# Designing a minibinder for a dynein light chain

The target is a dynein light chain from the nematode Ditylenchus, and the sequence used here may represent just one domain. The site spans its N-terminal segment, an exposed β-strand and a neighbouring helix.

Target sequence: MYLKSCDYKVIEAEIFLSTVEDRTLQAICDLAWMALQKFSQPTDMAAFLKENCDQSFGASWQCIVGKTFGSFVSVDCANMLNFRIGKTVFLLYKTYSEDEFQVIKSSVRSIKI

Starting 72-residue minibinder: PPREVILMIVDRDGNILLSLNLPVPDEPEAVRVYERDVRLGGEDVRLRLRVRWRWNPERESFDAEVLDVEIL

Predicted starting complex, target first:
Amino acid sequence: MYLKSCDYKVIEAEIFLSTVEDRTLQAICDLAWMALQKFSQPTDMAAFLKENCDQSFGASWQCIVGKTFGSFVSVDCANMLNFRIGKTVFLLYKTYSEDEFQVIKSSVRSIKI
Amino acid sequence: PPREVILMIVDRDGNILLSLNLPVPDEPEAVRVYERDVRLGGEDVRLRLRVRWRWNPERESFDAEVLDVEIL
């Protein structure tokens, strides 16, 4: 059963930058839309996105949400995306986590004899 | 920069019915047809989607109008 065109809306997430897999990009844009529905404050939207991305894609994500902002960051660009829904701009990127750092250190120390 | 849009079709309550990664046209106005394999209502289906793209110079972005959605 199809919905009539007047029974739905079309929402666009305009992608400025993405270094993540297409599935991950779609999932994060879906989360951003949900955040826009649930919250009125950009800080709450950012917290929602960070927490969900940490849970779904591993820690540690950073998230900035706003209508107008500048940014300049140095990160491993393998997990970075920047997009806009309506008037709201989203910047997300993953930094290393303590768990990932600890695993690497443990592996190196195990090799040293 | 990527020339793509994530197009979300949402119901009147804001629930996402469908989410697709679509390349945008090079022209300021175009009709494009896309076919995608998606999971809808727990079933794998193939969709055909017809979209009219219009460049909006004021917003500096494309406006998308879904003309037709067909399950193949």

The binder's first strand pairs with the target strand through backbone hydrogen bonds, while its second strand meets the helix and its fifth reaches toward the target's N-terminus. Every structure here, and every gain, loss or tie in binding, is computed rather than measured.

Each design edits the best sequence so far, called the parent, and is compared with it. Edited positions always belong to the binder.

## Along the paired strands

When introduced into the starting binder, V5→I has essentially no effect on predicted binding. Both side chains rest against target E12, so the extra carbon finds no new partner. The parent stays.

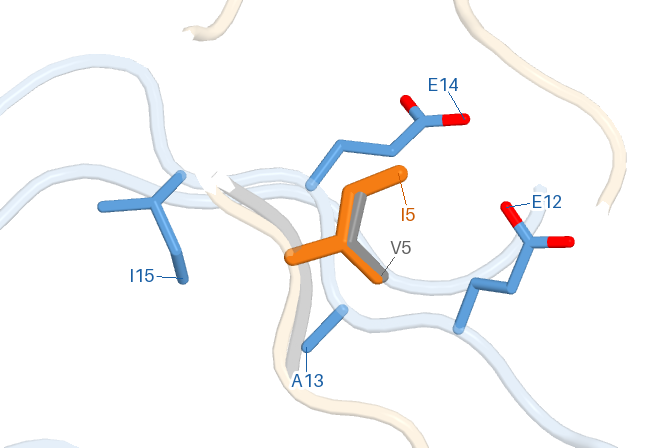
V5→I, with the old side chain in gray, the new one in orange, and target E12, A13, E14 and I15 in blue. In every panel, a dashed line is a polar contact in that particular model; the discussion ignores those that don't recur across predictions.

Applied together, P2→R, V10→L and I16→P are predicted to be detrimental. Position 2 has no lasting contact in either form. Binder L10 keeps its backbone pairing and touches target W33, but loses side-chain contact with target K9 and I11. Binder I16 lay against target D30 and W33, whereas proline only grazes D30. Poorer coverage of the helix may contribute, and the set is dropped.

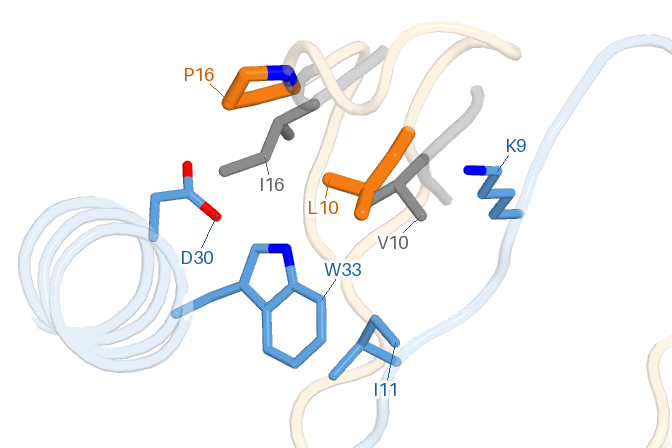
V10→L and I16→P beside target K9, I11, D30 and W33.

In the modelled complex, E4→K with V10→A is an affinity-reducing change. Lysine replaces a like-charge pairing with a salt bridge to target D22, which looks helpful. Alanine, however, is too short to reach the side chains of target K9, I11 and W33. That lost packing probably outweighs the better charge match, and neither edit is kept.

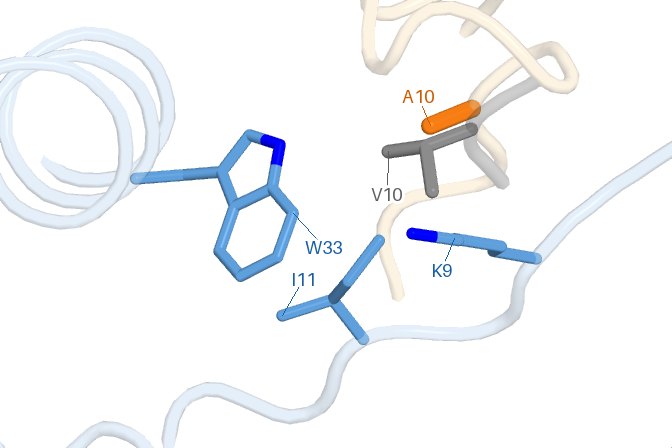
V10→A beside target K9, I11 and W33.

Once I6→V and M8→I are in the sequence, predicted affinity is higher. Binder V6 still sits among target I15, L25 and C29, though it no longer reaches Q26. Position 8 trades side-chain contact with target I11 and W33 for C29. Both retain their backbone pairing, and β-branched residues such as valine and isoleucine suit strands, which may help. The edits share the credit, and this design becomes the parent.

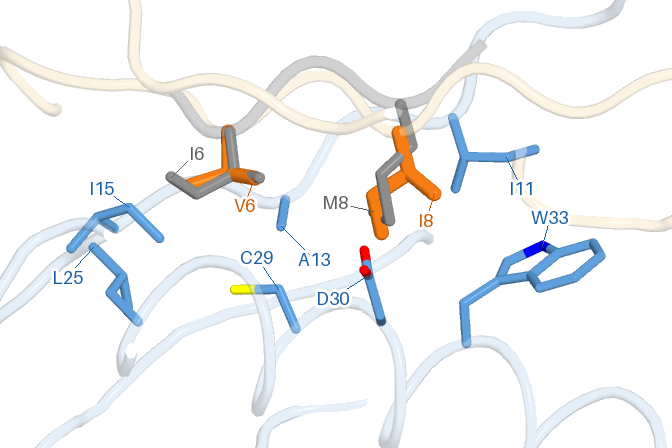
I6→V and M8→I among target I11, A13, I15, L25, C29, D30 and W33.

## The strand's outer face and the rim

Introducing L17→M, E60→S and A64→R leaves predicted binding about the same. Binder R64 forms a salt bridge with target E12 but gives up alanine's backbone hydrogen bond to it, possibly an even trade. Positions 17 and 60 are marginal to the interface before and after. The parent is retained.

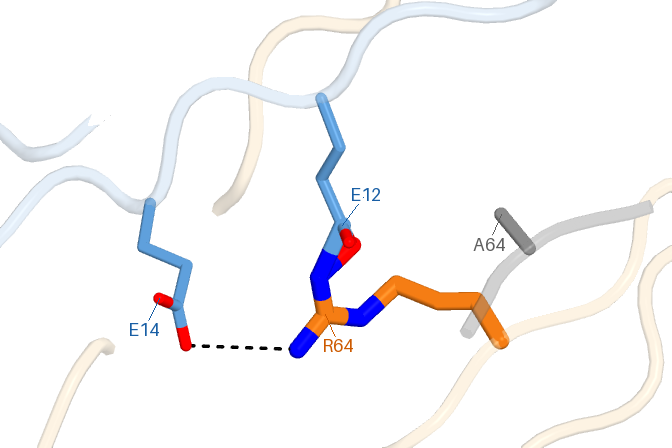
A64→R near target E12 and E14.

Applied to the parent, L7→F, L20→P and V66→I are predicted to be strongly detrimental. Binder F7 extends beyond target V10 to E12, while binder A64 loses its hold on E12. Position 66 loses its hydrogen bond and packing with target Y8. Proline 20 hardly meets the target, but lacks a backbone NH and could disturb the binder's second strand. Any of these might matter, and all are discarded.

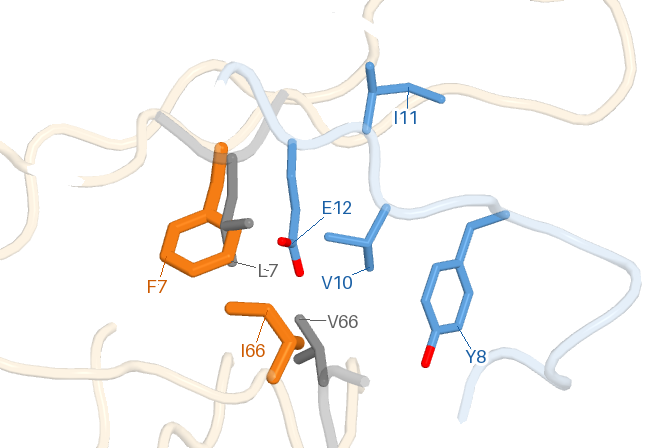
L7→F and V66→I beside target Y8, V10, I11 and E12.

The variant carrying E4→R, D37→E and D68→E is computed to be roughly affinity-neutral. Arginine removes the negative charge near target D22 and preserves contact with target I15. Position 37 makes no steady contact, and 68 only skims the N-terminus. Relieving that repulsion seems to buy little here, so the parent stands.

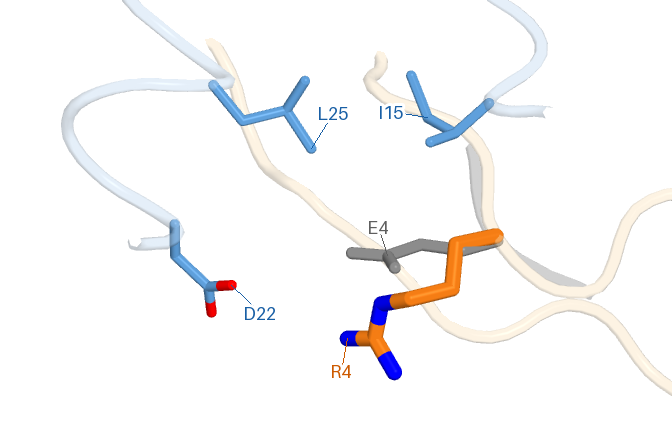
E4→R near target I15, D22 and L25.

With I71→A in the sequence, affinity is expected to be about unchanged. In this parent, isoleucine merely brushes target Y2, and alanine brushes target M1 instead. There is apparently little to lose, and the edit is not adopted.

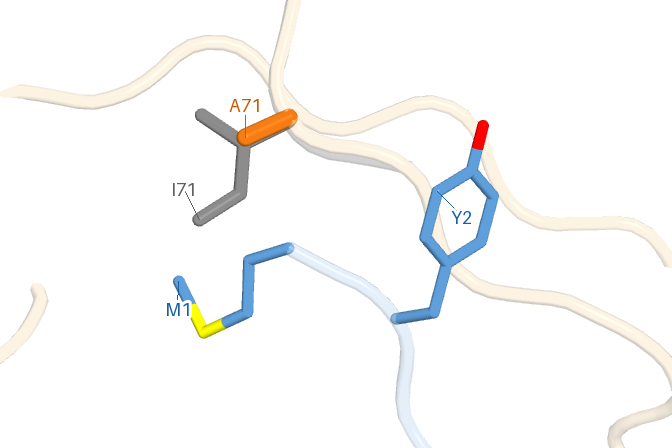
I71→A near target M1 and Y2.

## Between the strand and the helix

When introduced together, I8→L and V66→R impair predicted binding. Leucine reaches more of the target, adding I11, D30 and W33 to C29. Arginine, though, abandons valine's contacts with target Y8 and V10. A long, charged side chain plausibly suits that largely nonpolar patch poorly, although the effects cannot be separated. Neither edit carries forward.

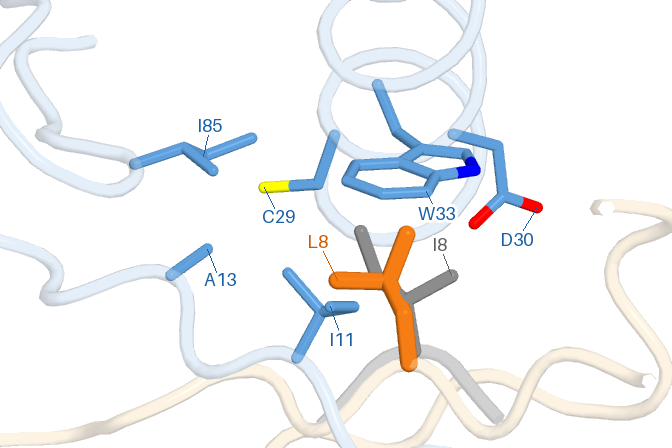
I8→L among target I11, A13, C29, D30, W33 and I85.

Applied alone, L18→K is predicted to be detrimental. Leucine makes only glancing contact with target L3, and lysine makes none that persists. That small difference hardly explains the result. Binder V10 also loses contact with target W33, so the effect may be indirect. Leucine stays.

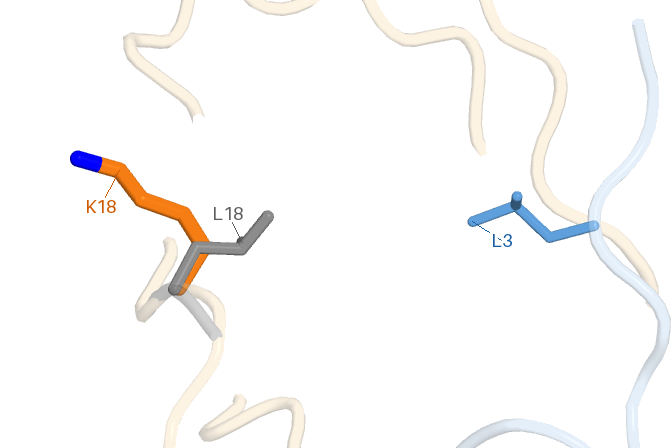
L18→K near target L3.

For the modelled complex, I8→A with S61→A is an affinity-reducing change. Binder A8 still pairs with the backbone of target I11 but no longer reaches C29, while binder A61 settles against target E14. An underfilled space beside the helix is the likelier cause, and the parent is kept.

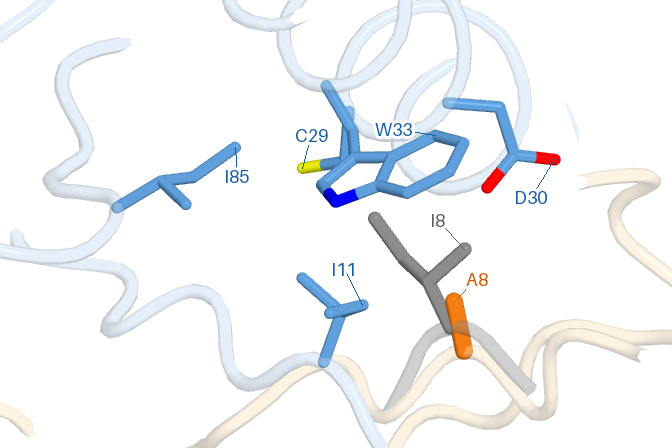
I8→A among target I11, C29, D30, W33 and I85.

Once V6→A, D11→E and L17→I are in place, computed affinity is lower. Positions 11 and 17 remain at the fringe. Binder A6 keeps its backbone pairing and its contact with target C29, but loses target I15 and L25. This suggests that strand pairing needs support from side-chain packing. The set is rejected.

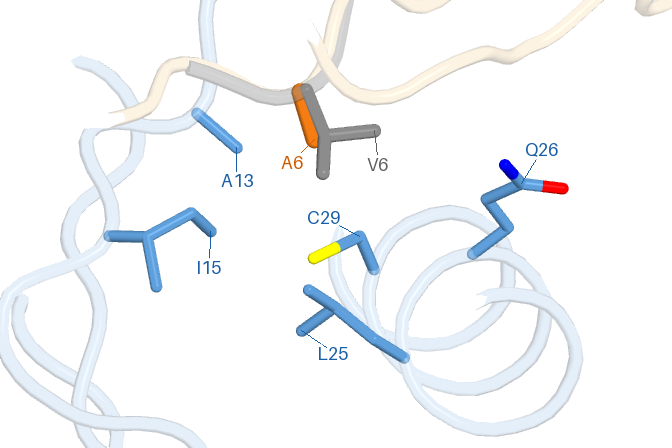
V6→A among target A13, I15, L25, Q26 and C29.

## The N-terminal segment and the adjoining strand

When introduced alone, V69→I improves predicted binding. Valine touched target L3, whereas isoleucine spans target L3 and Y8 and pairs with the backbone of L3. Its binder neighbours D68 and E70 also engage target Y2. The slightly larger hydrophobic side chain appears to help seat the target's N-terminal segment along the fifth strand. This design becomes the parent.

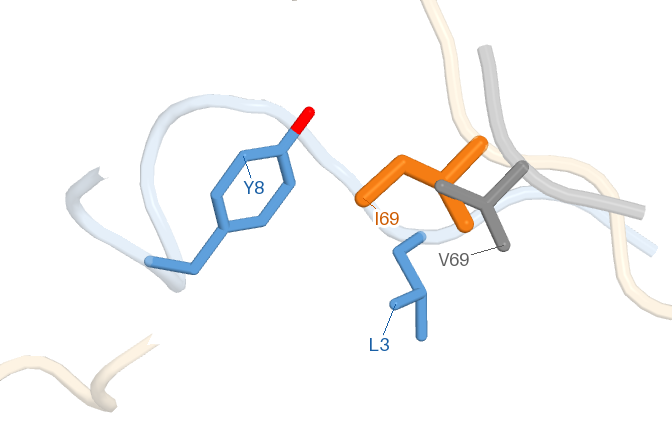
V69→I beside target L3 and Y8.

Applied to this new parent, R3→V, E4→A and V10→L are predicted to be beneficial. Binder V3 gains a backbone hydrogen bond to target I15, and A4 keeps its own while removing the negative charge near target D22. Binder L10 exchanges side-chain contact with target K9 for I11 and retains W33. All three edits carry forward, with no way to assign individual credit. V10→L also appeared in an earlier losing design, so its companions or the different parent may explain that loss.

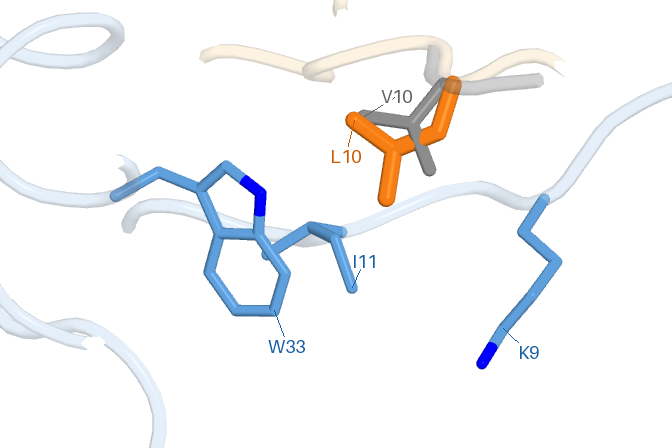
V10→L beside target K9, I11 and W33.

In the modelled complex, L7→F with S19→P is a strongly affinity-reducing change. Phenylalanine again spreads from target V10 onto E12. Proline touches target Q26 but forfeits serine's hydrogen bonds to target Q26 and D30. Both designs containing F7 also put proline in the second strand, so phenylalanine's own effect remains unclear. The parent stays.

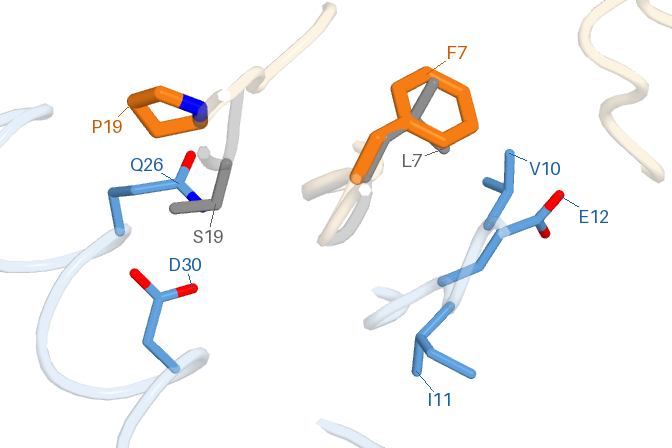
L7→F and S19→P beside target V10, I11, E12, Q26 and D30.

Once L7→K is in the sequence, predicted affinity is far lower. Lysine still touches target V10 and even adds a salt bridge to E12, although binder I9 loses contact with target V10. These contacts do not account for so large a drop. One possibility is that partly burying a charge costs more than the salt bridge returns. Leucine is retained.

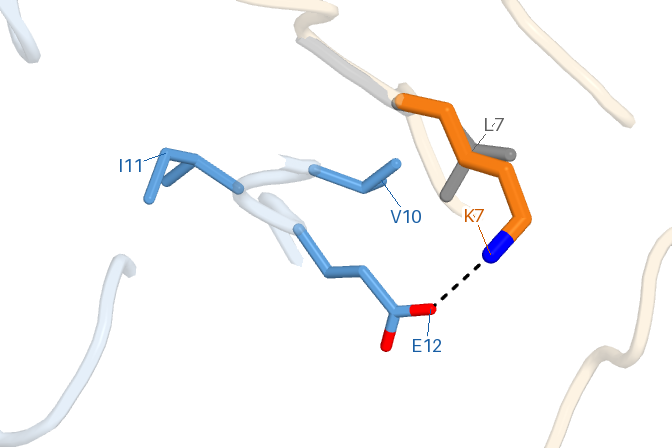
L7→K beside target V10, I11 and E12.

## The whole interface

The best design combines R3→V, E4→A, I6→V, M8→I, V10→L and V69→I. It is predicted to bind far better than the starting binder, and its interface is modelled with confidence.

Final sequence: PPVAVVLIILDRDGNILLSLNLPVPDEPEAVRVYERDVRLGGEDVRLRLRVRWRWNPERESFDAEVLDIEIL

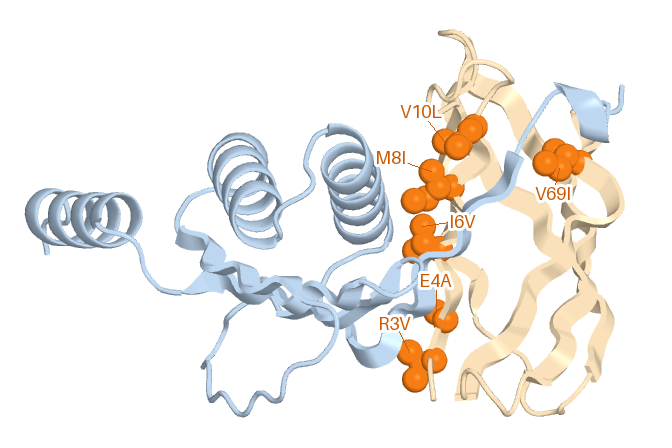
The final complex, with the target in pale blue, the binder in pale orange, and side chains that differ from the start as orange spheres.

The predictions favor a binder strand that pairs with the backbone of target K9, I11, A13 and I15 and presents hydrophobic side chains toward the helix. Valine at binder position 6, isoleucine at 8 and leucine at 10 fill that role, with I16 covering target D30, W33 and M34. On the strand's other face, they favor aliphatic residues: binder L7 against target V10, binder V66 against target Y8 and V10, and binder I69 across target L3 and Y8. Polar binder residues S19 and N21 supply hydrogen bonds to the helix.

They argue against lysine at binder positions 7 and 18. Less certainly, because those edits came in groups, they disfavor alanine at 6, 8 or 10, arginine at 66, and proline at 16, 19 or 20. New salt bridges do not reliably help. The modelled target favors continuous backbone pairing supported by well-fitted nonpolar side chains.